# Substitutions in a minibinder against an ArsR-type helix-turn-helix protein

A tryptophan sits in the middle of this binding site, amid helices lined with leucine and methionine and edged with charged residues. It belongs to an HTH arsR-type domain-containing protein from Pseudomonadota, the target of an 84-residue minibinder. All structures and binding outcomes here were predicted by a model, not measured.

Target: MVKYPASQLDRTFSALVDPTRRAILARLEREPGLSVTEIARPLPLKLPAVMKHLDVLSDAGLIARTKSGRTVSVELVAGPMEEAMAWLRRYERFWSASLDRLADLVEGEEG

Starting binder: DDDEDAYLDRQIRILERALERHPDYASLIEKGLRYLRLAKRVRRIARRNGDDSAVDRFVRIDREGPVPMSEAARLLAAYFSISQ

Co-folded model of the target and the binder:
């Protein structure tokens, strides 16, 4: 069994909570290798705010930035999200029992 | 509060769309949807009863699992909001 440190799963989850960061990742999934300027252009944010979002994503391992000359390109790193999904699938067998208990509570309270 | 209901509704819509588009994840998505719909129902119970005791018990049960369904459903919805 591969155990994730709680901090790594928490970092991935925390990074994905913000809708702006999800929009950035969705765009990079479709258009790999955008520059920071290209990412920032359609967002209603100033460049320093965009940079902070990219720092959070980078710290979570969800993007990589590559400098070539004066240009910094940004790419989605799919690994952490795929590993989080694999982790959820591994624990899926425990969820039916948990859901049954939650359903029993809710149905008992409704009755 | 109304903000939590709106949040749950958004997550449900994301997972409903994902279920149509990702049949290979159907089992996982359906469990997430089941959780989210139960969460909405317990909130209606709390409003009807005028106290949070049903919600408190719901949260306690959820936390007893190795991965709380609350966290699993949030991650599922986030993943599918990106990987459409």
């Amino acid at each position: 069994m591969v155990k994730y440190p709680a901090s790594q799963l928490d970092r991935t989850f925390s990074a994905l909570v913000d809708p702006t960061r999800r929009a950035i990742l969705a765009r990079l999934e479709r258009e790999p290798g955008l520059s920071v300027t290209e990412i920032a252009r359609p967002l209603p944010l100033k460049l320093p705010a965009v940079m902070k979002h990219l720092d959070v994503l980078s710290d979570a391992g969800l993007i990589a930035r590559t400098k070539s000359g004066r240009t910094v390109s940004v790419e989605l790193v799919a690994g952490p999200m795929e590993e989080a999904m694999a982790w959820l699938r591994r624990y899926e067998r425990f969820w039916s029992a948990s859901l049954d208990r939650l359903a029993d509570l809710v149905e008992g309270e409704e009755g | 509060d109304d903000d939590e209901d709106a949040y749950l509704d958004r997550q449900i819509r994301i997972l409903e769309r994902a279920l149509e588009r990702h049949p290979d994840y159907a089992s996982l998505i359906e469990k997430g949807l089941r959780y989210l719909r139960l969460a909405k129902r317990v909130r209606r119970i709390a409003r009807r009863n005028g106290d949070d005791s049903a919600v408190d018990r719901f949260v306690r049960i959820d936390r007893e699992g190795p991965v709380p369904m609350s966290e699993a459903a949030r991650l599922l919805a986030a993943y599918f909001s990106i990987s459409q």

The binder surrounded that tryptophan, target W95, with L28, K31, M69 and A72. Its helices 2 and 3 followed the target toward E109, while helix 4 covered target F13, M85 and L88. Each variant carried substitutions in the binder and was built on and compared with the reference, meaning the best design so far.

## M69L and L75H

With M69L and L75H, predicted binding deteriorated relative to the starting design. Both sit in helix 4. Binder L69 kept methionine's contacts with target W95 and L99 and added S98. Binder H75 still met target F13 but gave up A84 and L88, suggesting that the polar ring covered this greasy patch poorly here.

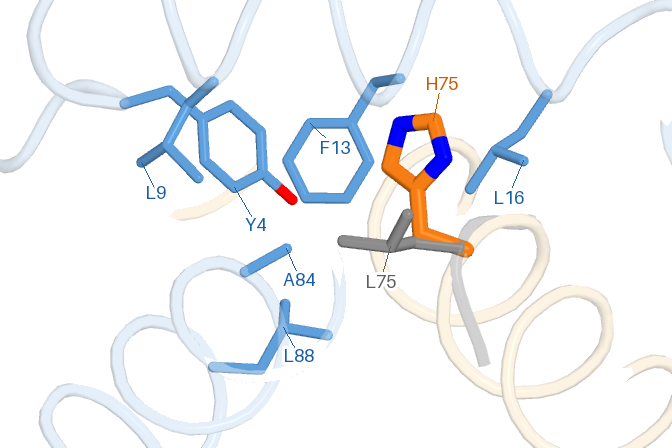
L75H near target F13, A84 and L88, with the old side chain gray, the new one orange and target residues blue. Each close-up shows one of several predicted models, with close polar atoms joined by dashes; the text follows the consensus of the predictions, so the two can differ.

## V67L, M69L and L75H

By the model's reckoning, the V67L, M69L and L75H variant was a weaker binder than the reference. In the loop before helix 4, binder L67 kept target W87 and traded Y91 for F94 and W95. That did not rescue the other two substitutions, and the histidine again missed target A84 and L88.

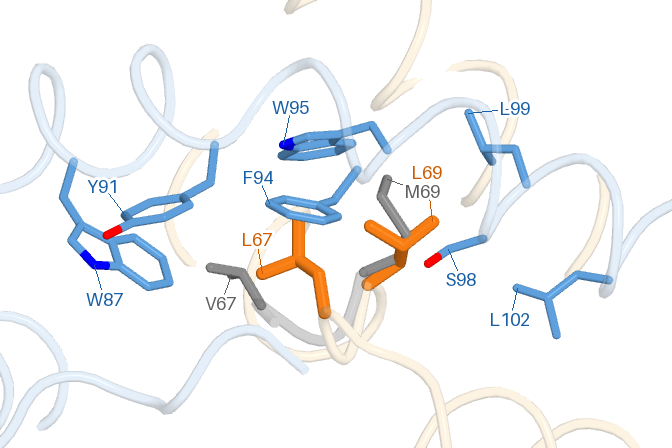
V67L and M69L beside target W87, Y91, F94, W95 and L99.

## N49R and I82V

N49R with I82V was predicted to impair binding. On helix 2, the new arginine formed a salt bridge and a backbone hydrogen bond with target E109, though binder R48 lost its own bond there. On helix 4, the shorter valine retained target L25 and M81 but no longer reached R22. Either loss may have outweighed the new charge pair.

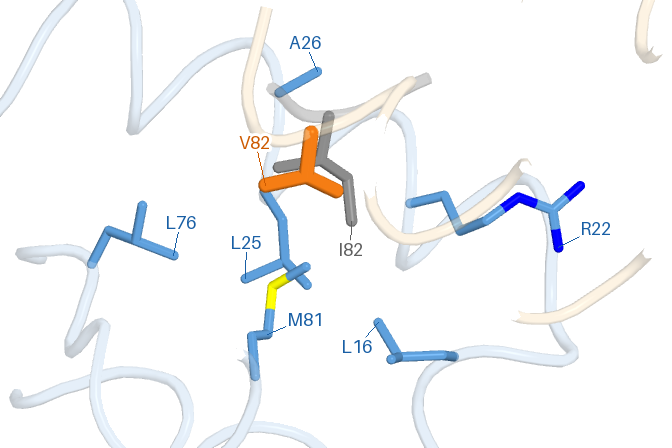
I82V beside target R22, L25 and M81.

## A54I and V67L

A54I and V67L made the design bind about as well as before in the prediction. Binder I54, on helix 3, added target L105 to its contact with E109. Binder L67 left target W87 and Y91 and only grazed L88. The changes may have cancelled, or neither mattered much, and the starting design remained the reference.

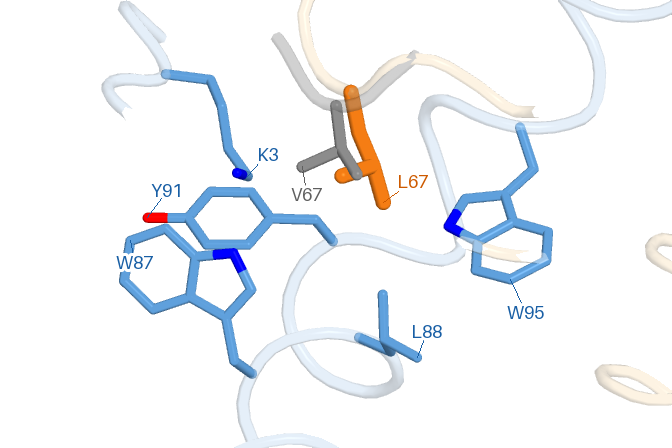
V67L near target W87, L88 and Y91.

## R34Y, A72I and I82F

For R34Y, A72I and I82F, computed binding deteriorated sharply. The neutral tyrosine on helix 2 stayed against target L99 but forfeited the salt bridge to D100. Binder I72 reached target L88 as well as W95, and binder F82 exchanged target R22 for A26. Elsewhere, the backbone hydrogen bond between binder L28 and target E92 disappeared, so the extra bulk may have shifted how the helices sat.

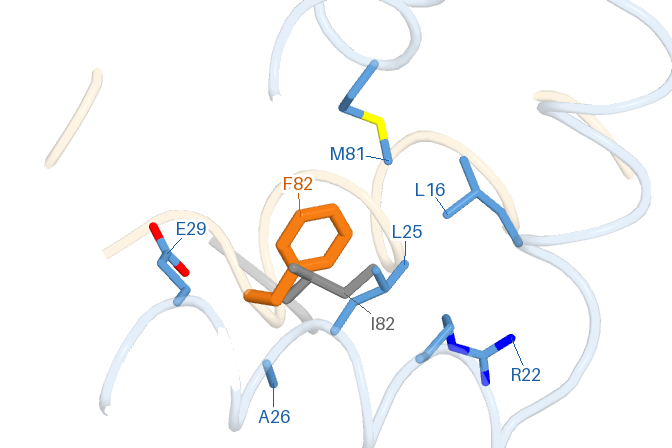
I82F among target R22, L25, A26 and M81.

## L38Y, R57Q and E64M

The model rated the L38Y, R57Q and E64M variant about as good a binder as the reference. On helix 2, Y38 lost target L102 but hydrogen-bonded to target E107. The two helix 3 substitutions removed salt bridges to target E109 and R101. Those bridges may be worth little, as is common where water competes for charges, unless the tyrosine compensated.

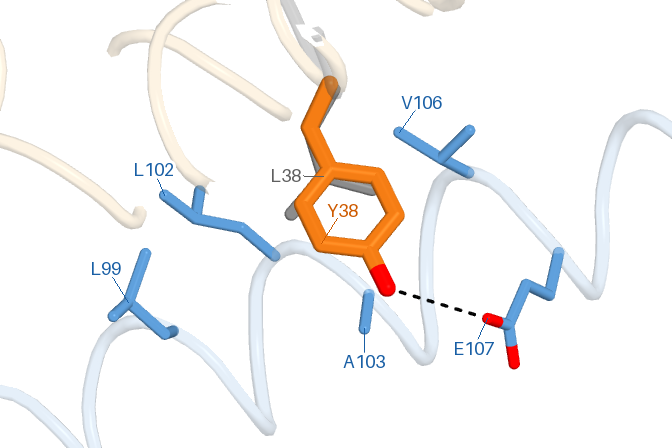
L38Y beside target L102, A103, V106 and E107.

## L28N, L38V and E64Q

L28N, L38V and E64Q were predicted to impair binding severely. Binder L28, early in helix 2, had rested against target E92 and W95 with a backbone hydrogen bond to E92, whereas asparagine only brushed them. Binder V38 kept leucine's partners, and Q64 replaced the salt bridge to target R101 with a hydrogen bond. Losing nonpolar cover beside the tryptophan seems the likeliest cause, though it was not isolated.

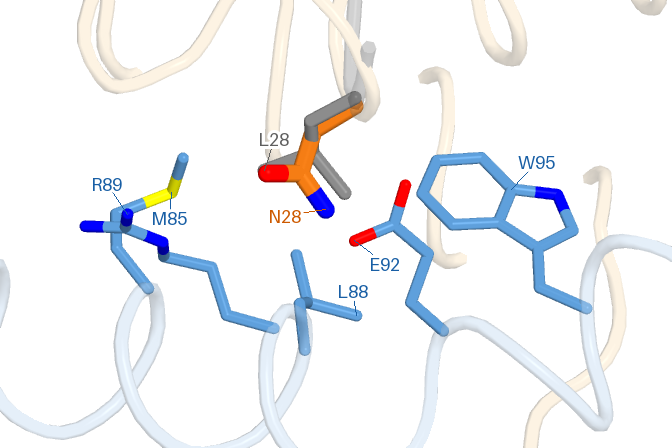
L28N near target R89, E92 and W95.

## E64L, M69E and A72G

E64L, M69E and A72G made modelled binding far worse. The binder could not be placed reliably, so there were no new contacts to interpret. In the reference, binder E64 paired with target R101, while binder M69 and A72 lay against target W95. A charge beside that ring and a helix-loosening glycine are both plausible liabilities.

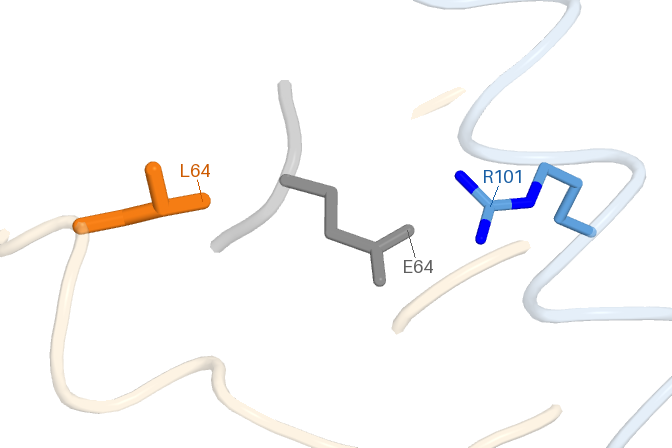
E64L near target R101, with the variant overlaid on the earlier design's pose.

## R48E, M69E and L75Y

Under R48E, M69E and L75Y, predicted binding declined. Binder E48 lost arginine's hydrogen bond to the backbone of target E109. Binder E69 lay against target W95, S98, L99 and L102, mostly nonpolar company for a carboxylate. Binder Y75 held target F13 but not A84 or L88, as histidine had earlier. Any of these could have contributed.

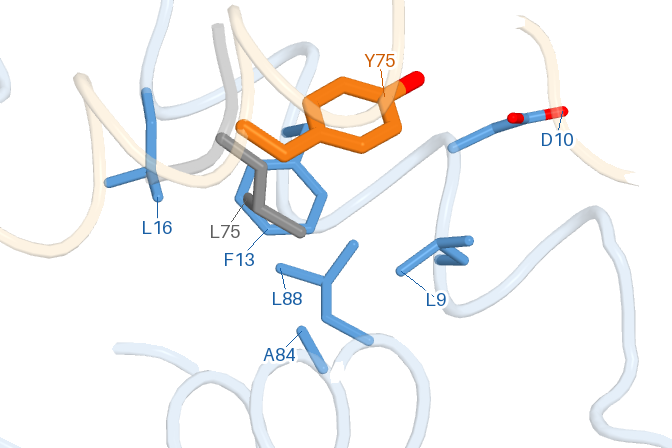
L75Y near target F13, L16, A84 and L88.

## Q11M, M69L and R74Q

According to the model, the Q11M, M69L and R74Q variant roughly matched the reference. Binder position 11, on helix 1, had no lasting target contact either way, and position 74, on helix 4, kept target F13. Binder L69 again covered target W95, S98 and L99. Its apparent tolerance here points toward L75H as the problem in the first two variants.

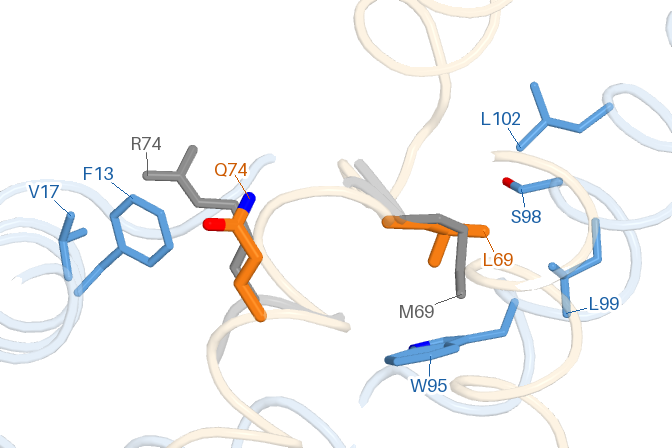
M69L and R74Q with target F13, W95, S98 and L99.

## R48K, R74Y and Y79M

R48K, R74Y and Y79M made little difference to predicted binding. The lysine dropped the bond to the backbone of target E109, and the new tyrosine stayed on target F13. On helix 4, M79 lost the hydrogen bond to target E82 but kept M81 and M85 and added A84. Neither hydrogen bond looked essential.

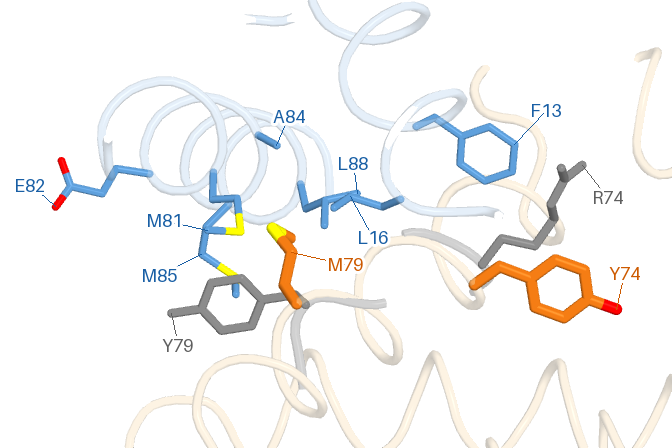
Y79M and R74Y with target F13, M81, E82, A84 and M85.

## I61V and A78M

I61V and A78M made the design a poorer binder in the prediction. On helix 3, V61 still touched target R101, L102 and L105, and on helix 4, M78 added target F13 to L16. These local contacts do not explain the decline. There were losses farther away, including binder D24's backbone hydrogen bond to target R89.

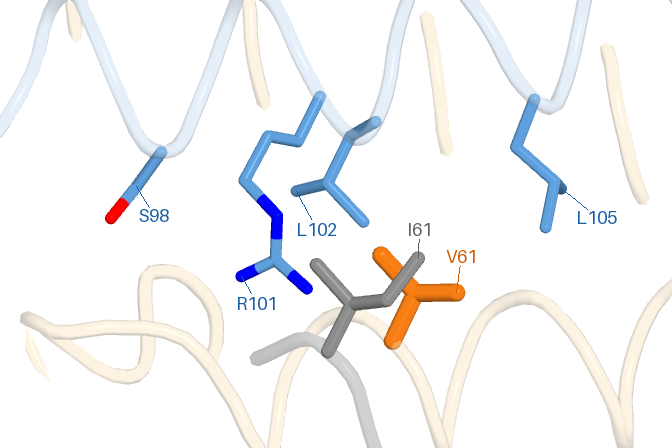
I61V facing target R101, L102 and L105.

## I45A and Y79I

With I45A and Y79I, predicted binding improved. On helix 2, alanine kept target E109 but let go of V106 and E110. Binder I79 stayed on target M81 and M85 and lost E82, hydrogen bond included. A compact aliphatic side chain may suit those methionines, but contacts were only lost, so they do not explain the gain. Both substitutions were carried forward in the new reference.

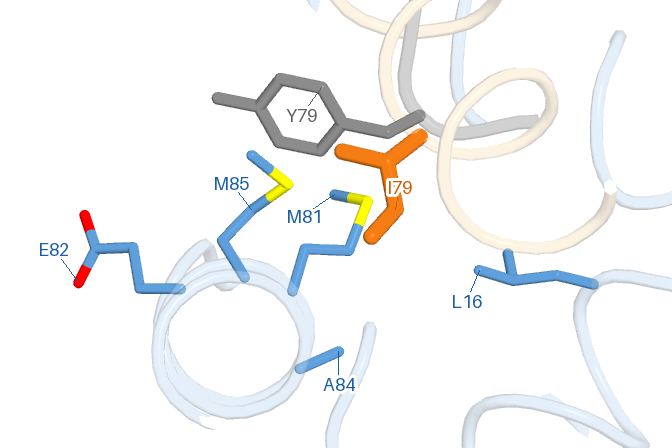
Y79I beside target M81, E82 and M85.

## A54V, M69A and A78V

The model judged the A54V, M69A and A78V variant a far weaker binder than the new reference. Binder V54 kept target E109, and V78 settled more firmly against target L16 and R22. Binder A69, however, lost target L99 and scarcely reached W95, probably leaving a hollow in the interface. Binder L28 also lost its backbone hydrogen bond to target E92, and binder L75 came off target L88.

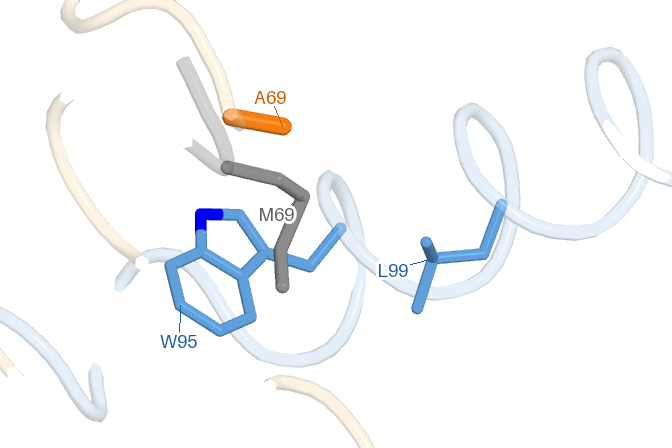
M69A beside target W95 and L99.

## V67L and E71T

V67L with E71T was expected to leave binding about where it was. Binder L67 added target W95 to W87 and Y91, while the shorter T71 on helix 4 nearly lost target F13. A small gain may have offset a small loss, and the variant was not kept.

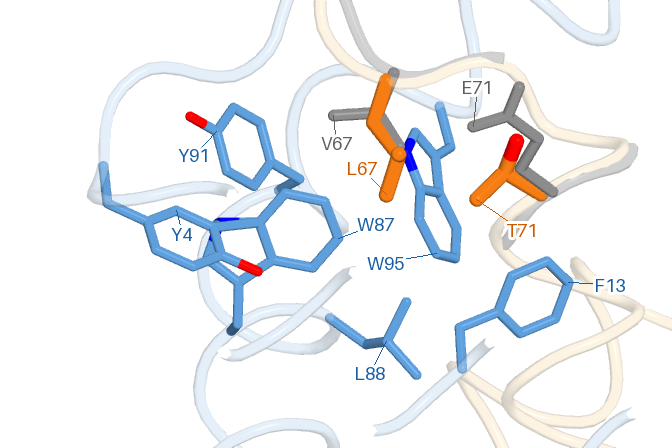
V67L and E71T with target F13, W87, Y91 and W95.

## D24R, N49R and V67L

D24R, N49R and V67L made no appreciable difference to computed binding. In the loop before helix 2, R24 kept the hydrogen bond to target R89, reasonably enough for a bond made by the backbone. Binder R49 again paired with target E109. Binder L67 traded target W87 for W95, gaining a backbone hydrogen bond there. The added polar contacts brought no net benefit.

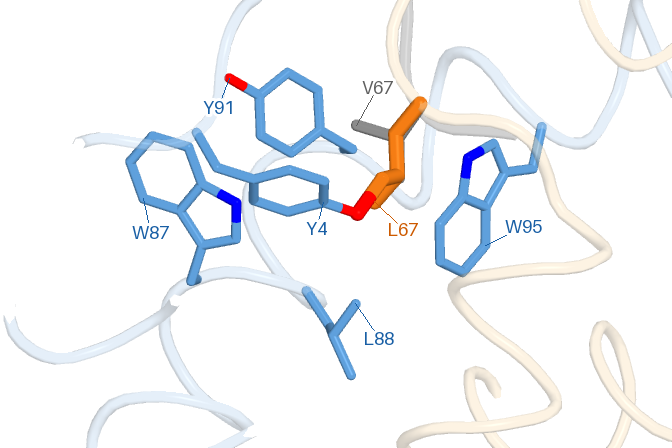
V67L among target W87, Y91 and W95.

## A45I, N49R and M69L

After A45I, N49R and M69L, predicted binding stayed roughly unchanged. The restored isoleucine regained target E110, the arginine bridged to target E109, and the leucine covered target W95, S98 and L99. Undoing I45A at no evident cost hints that Y79I drove the earlier gain, although the accompanying substitutions could have masked a penalty.

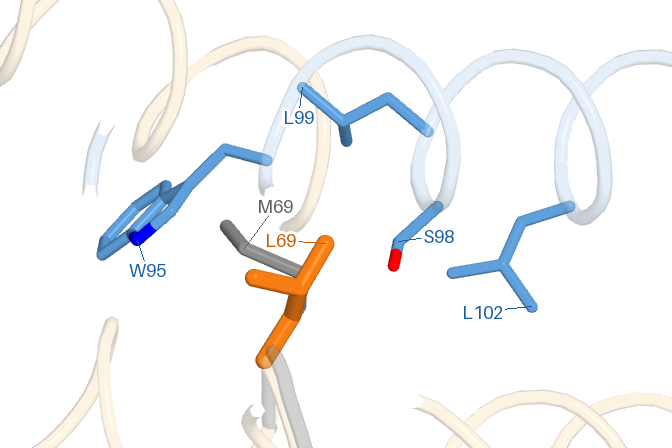
M69L beside target W95, S98 and L99.

## L28Y, R57D and P68Y

As modelled, the L28Y, R57D and P68Y variant was a much weaker binder than the reference. Binder Y28 kept touching target E92 and W95 and hydrogen-bonded to R89, but lost L88 and the backbone bond to E92. Binder D57 turned a salt bridge with target E109 into a close pairing of negative charges. Binder Y68 only skimmed target M1, and removing proline may have loosened the loop. All three are plausible culprits.

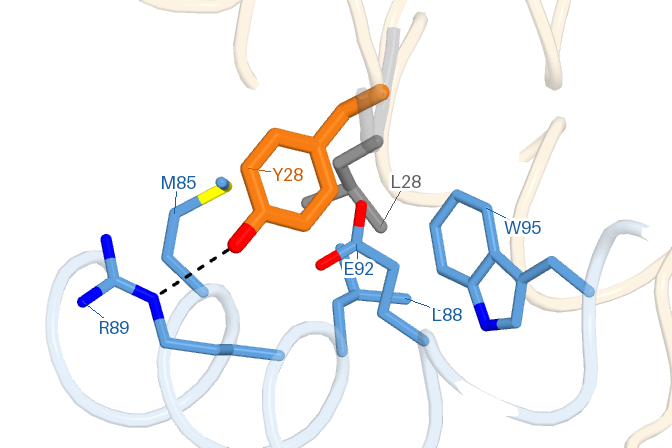
L28Y among target L88, R89, E92 and W95.

## V67L, L75H and A78E

V67L, L75H and A78E were predicted to improve binding, and all three were carried forward. Binder L67 touched target W95 as well as W87 and Y91. Binder E78 lay against target L16 and R22, which alanine had hardly reached. The arginine's charge may suit it, though no salt bridge appeared.

This time binder H75 kept both target F13 and L88, unlike in the earlier histidine variants. Its new binder neighbours, E78 and I79, may have let it sit differently, but no single substitution can be credited.

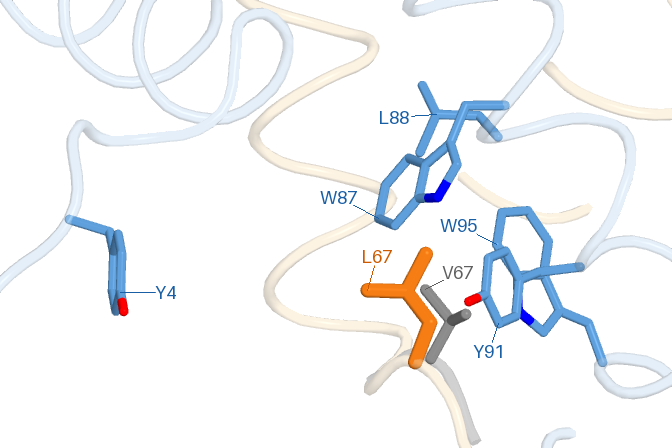
V67L with target W87, L88, Y91 and W95.

## The resulting design and what the target favors

The best design by predicted binding carried I45A, V67L, L75H, A78E and Y79I, and its interface was modelled with confidence.

Final binder: DDDEDAYLDRQIRILERALERHPDYASLIEKGLRYLRLAKRVRRAARRNGDDSAVDRFVRIDREGPLPMSEAARHLAEIFSISQ

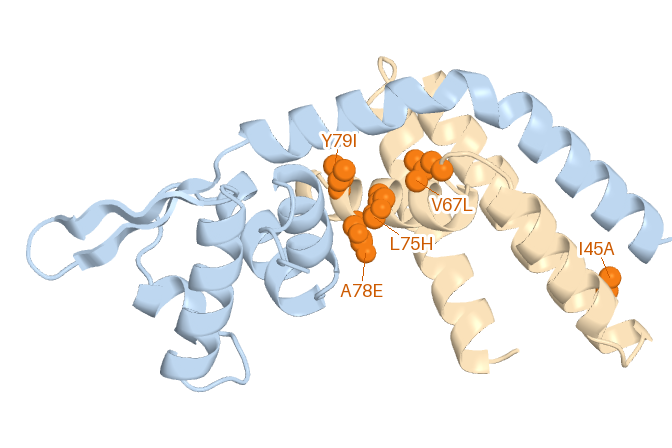
The whole final complex, with the target pale blue, the binder pale orange and side chains that differ from the start as orange spheres.

The predictions favored a snug nonpolar collar around target W95: leucine at binder position 28, methionine or leucine at 69, and alanine at 72. Variants with asparagine or tyrosine at 28, glutamate or alanine at 69, or glycine or isoleucine at 72 all fared worse, though always alongside other substitutions. Loss of the backbone hydrogen bond between binder position 28 and target E92 repeatedly accompanied large predicted declines.

On binder helix 4, the model favored a residue at 75 that reached both target F13 and L88, whether leucine or, in suitable surroundings, histidine. Isoleucine at 79 against target M85 and glutamate at 78 beside target R22 each belonged to a variant predicted to be better. Isoleucine looked the safest choice at 82, since variants with a smaller or larger residue lost that position's contact with target R22 and declined.

Along target L102, L105 and V106, the best design kept a hydrophobic strip of binder L38, V42, F58 and I61. The charged rim was more forgiving, as salt bridges to target R101 and E109 could be lost, or a new one to E109 added, with little predicted effect. Acidic residues at binder 48 or 57, near target E109, appeared only in variants predicted to be weaker. Overall, the predictions favored preserving the hydrophobic fit over adding polar contacts at the edge.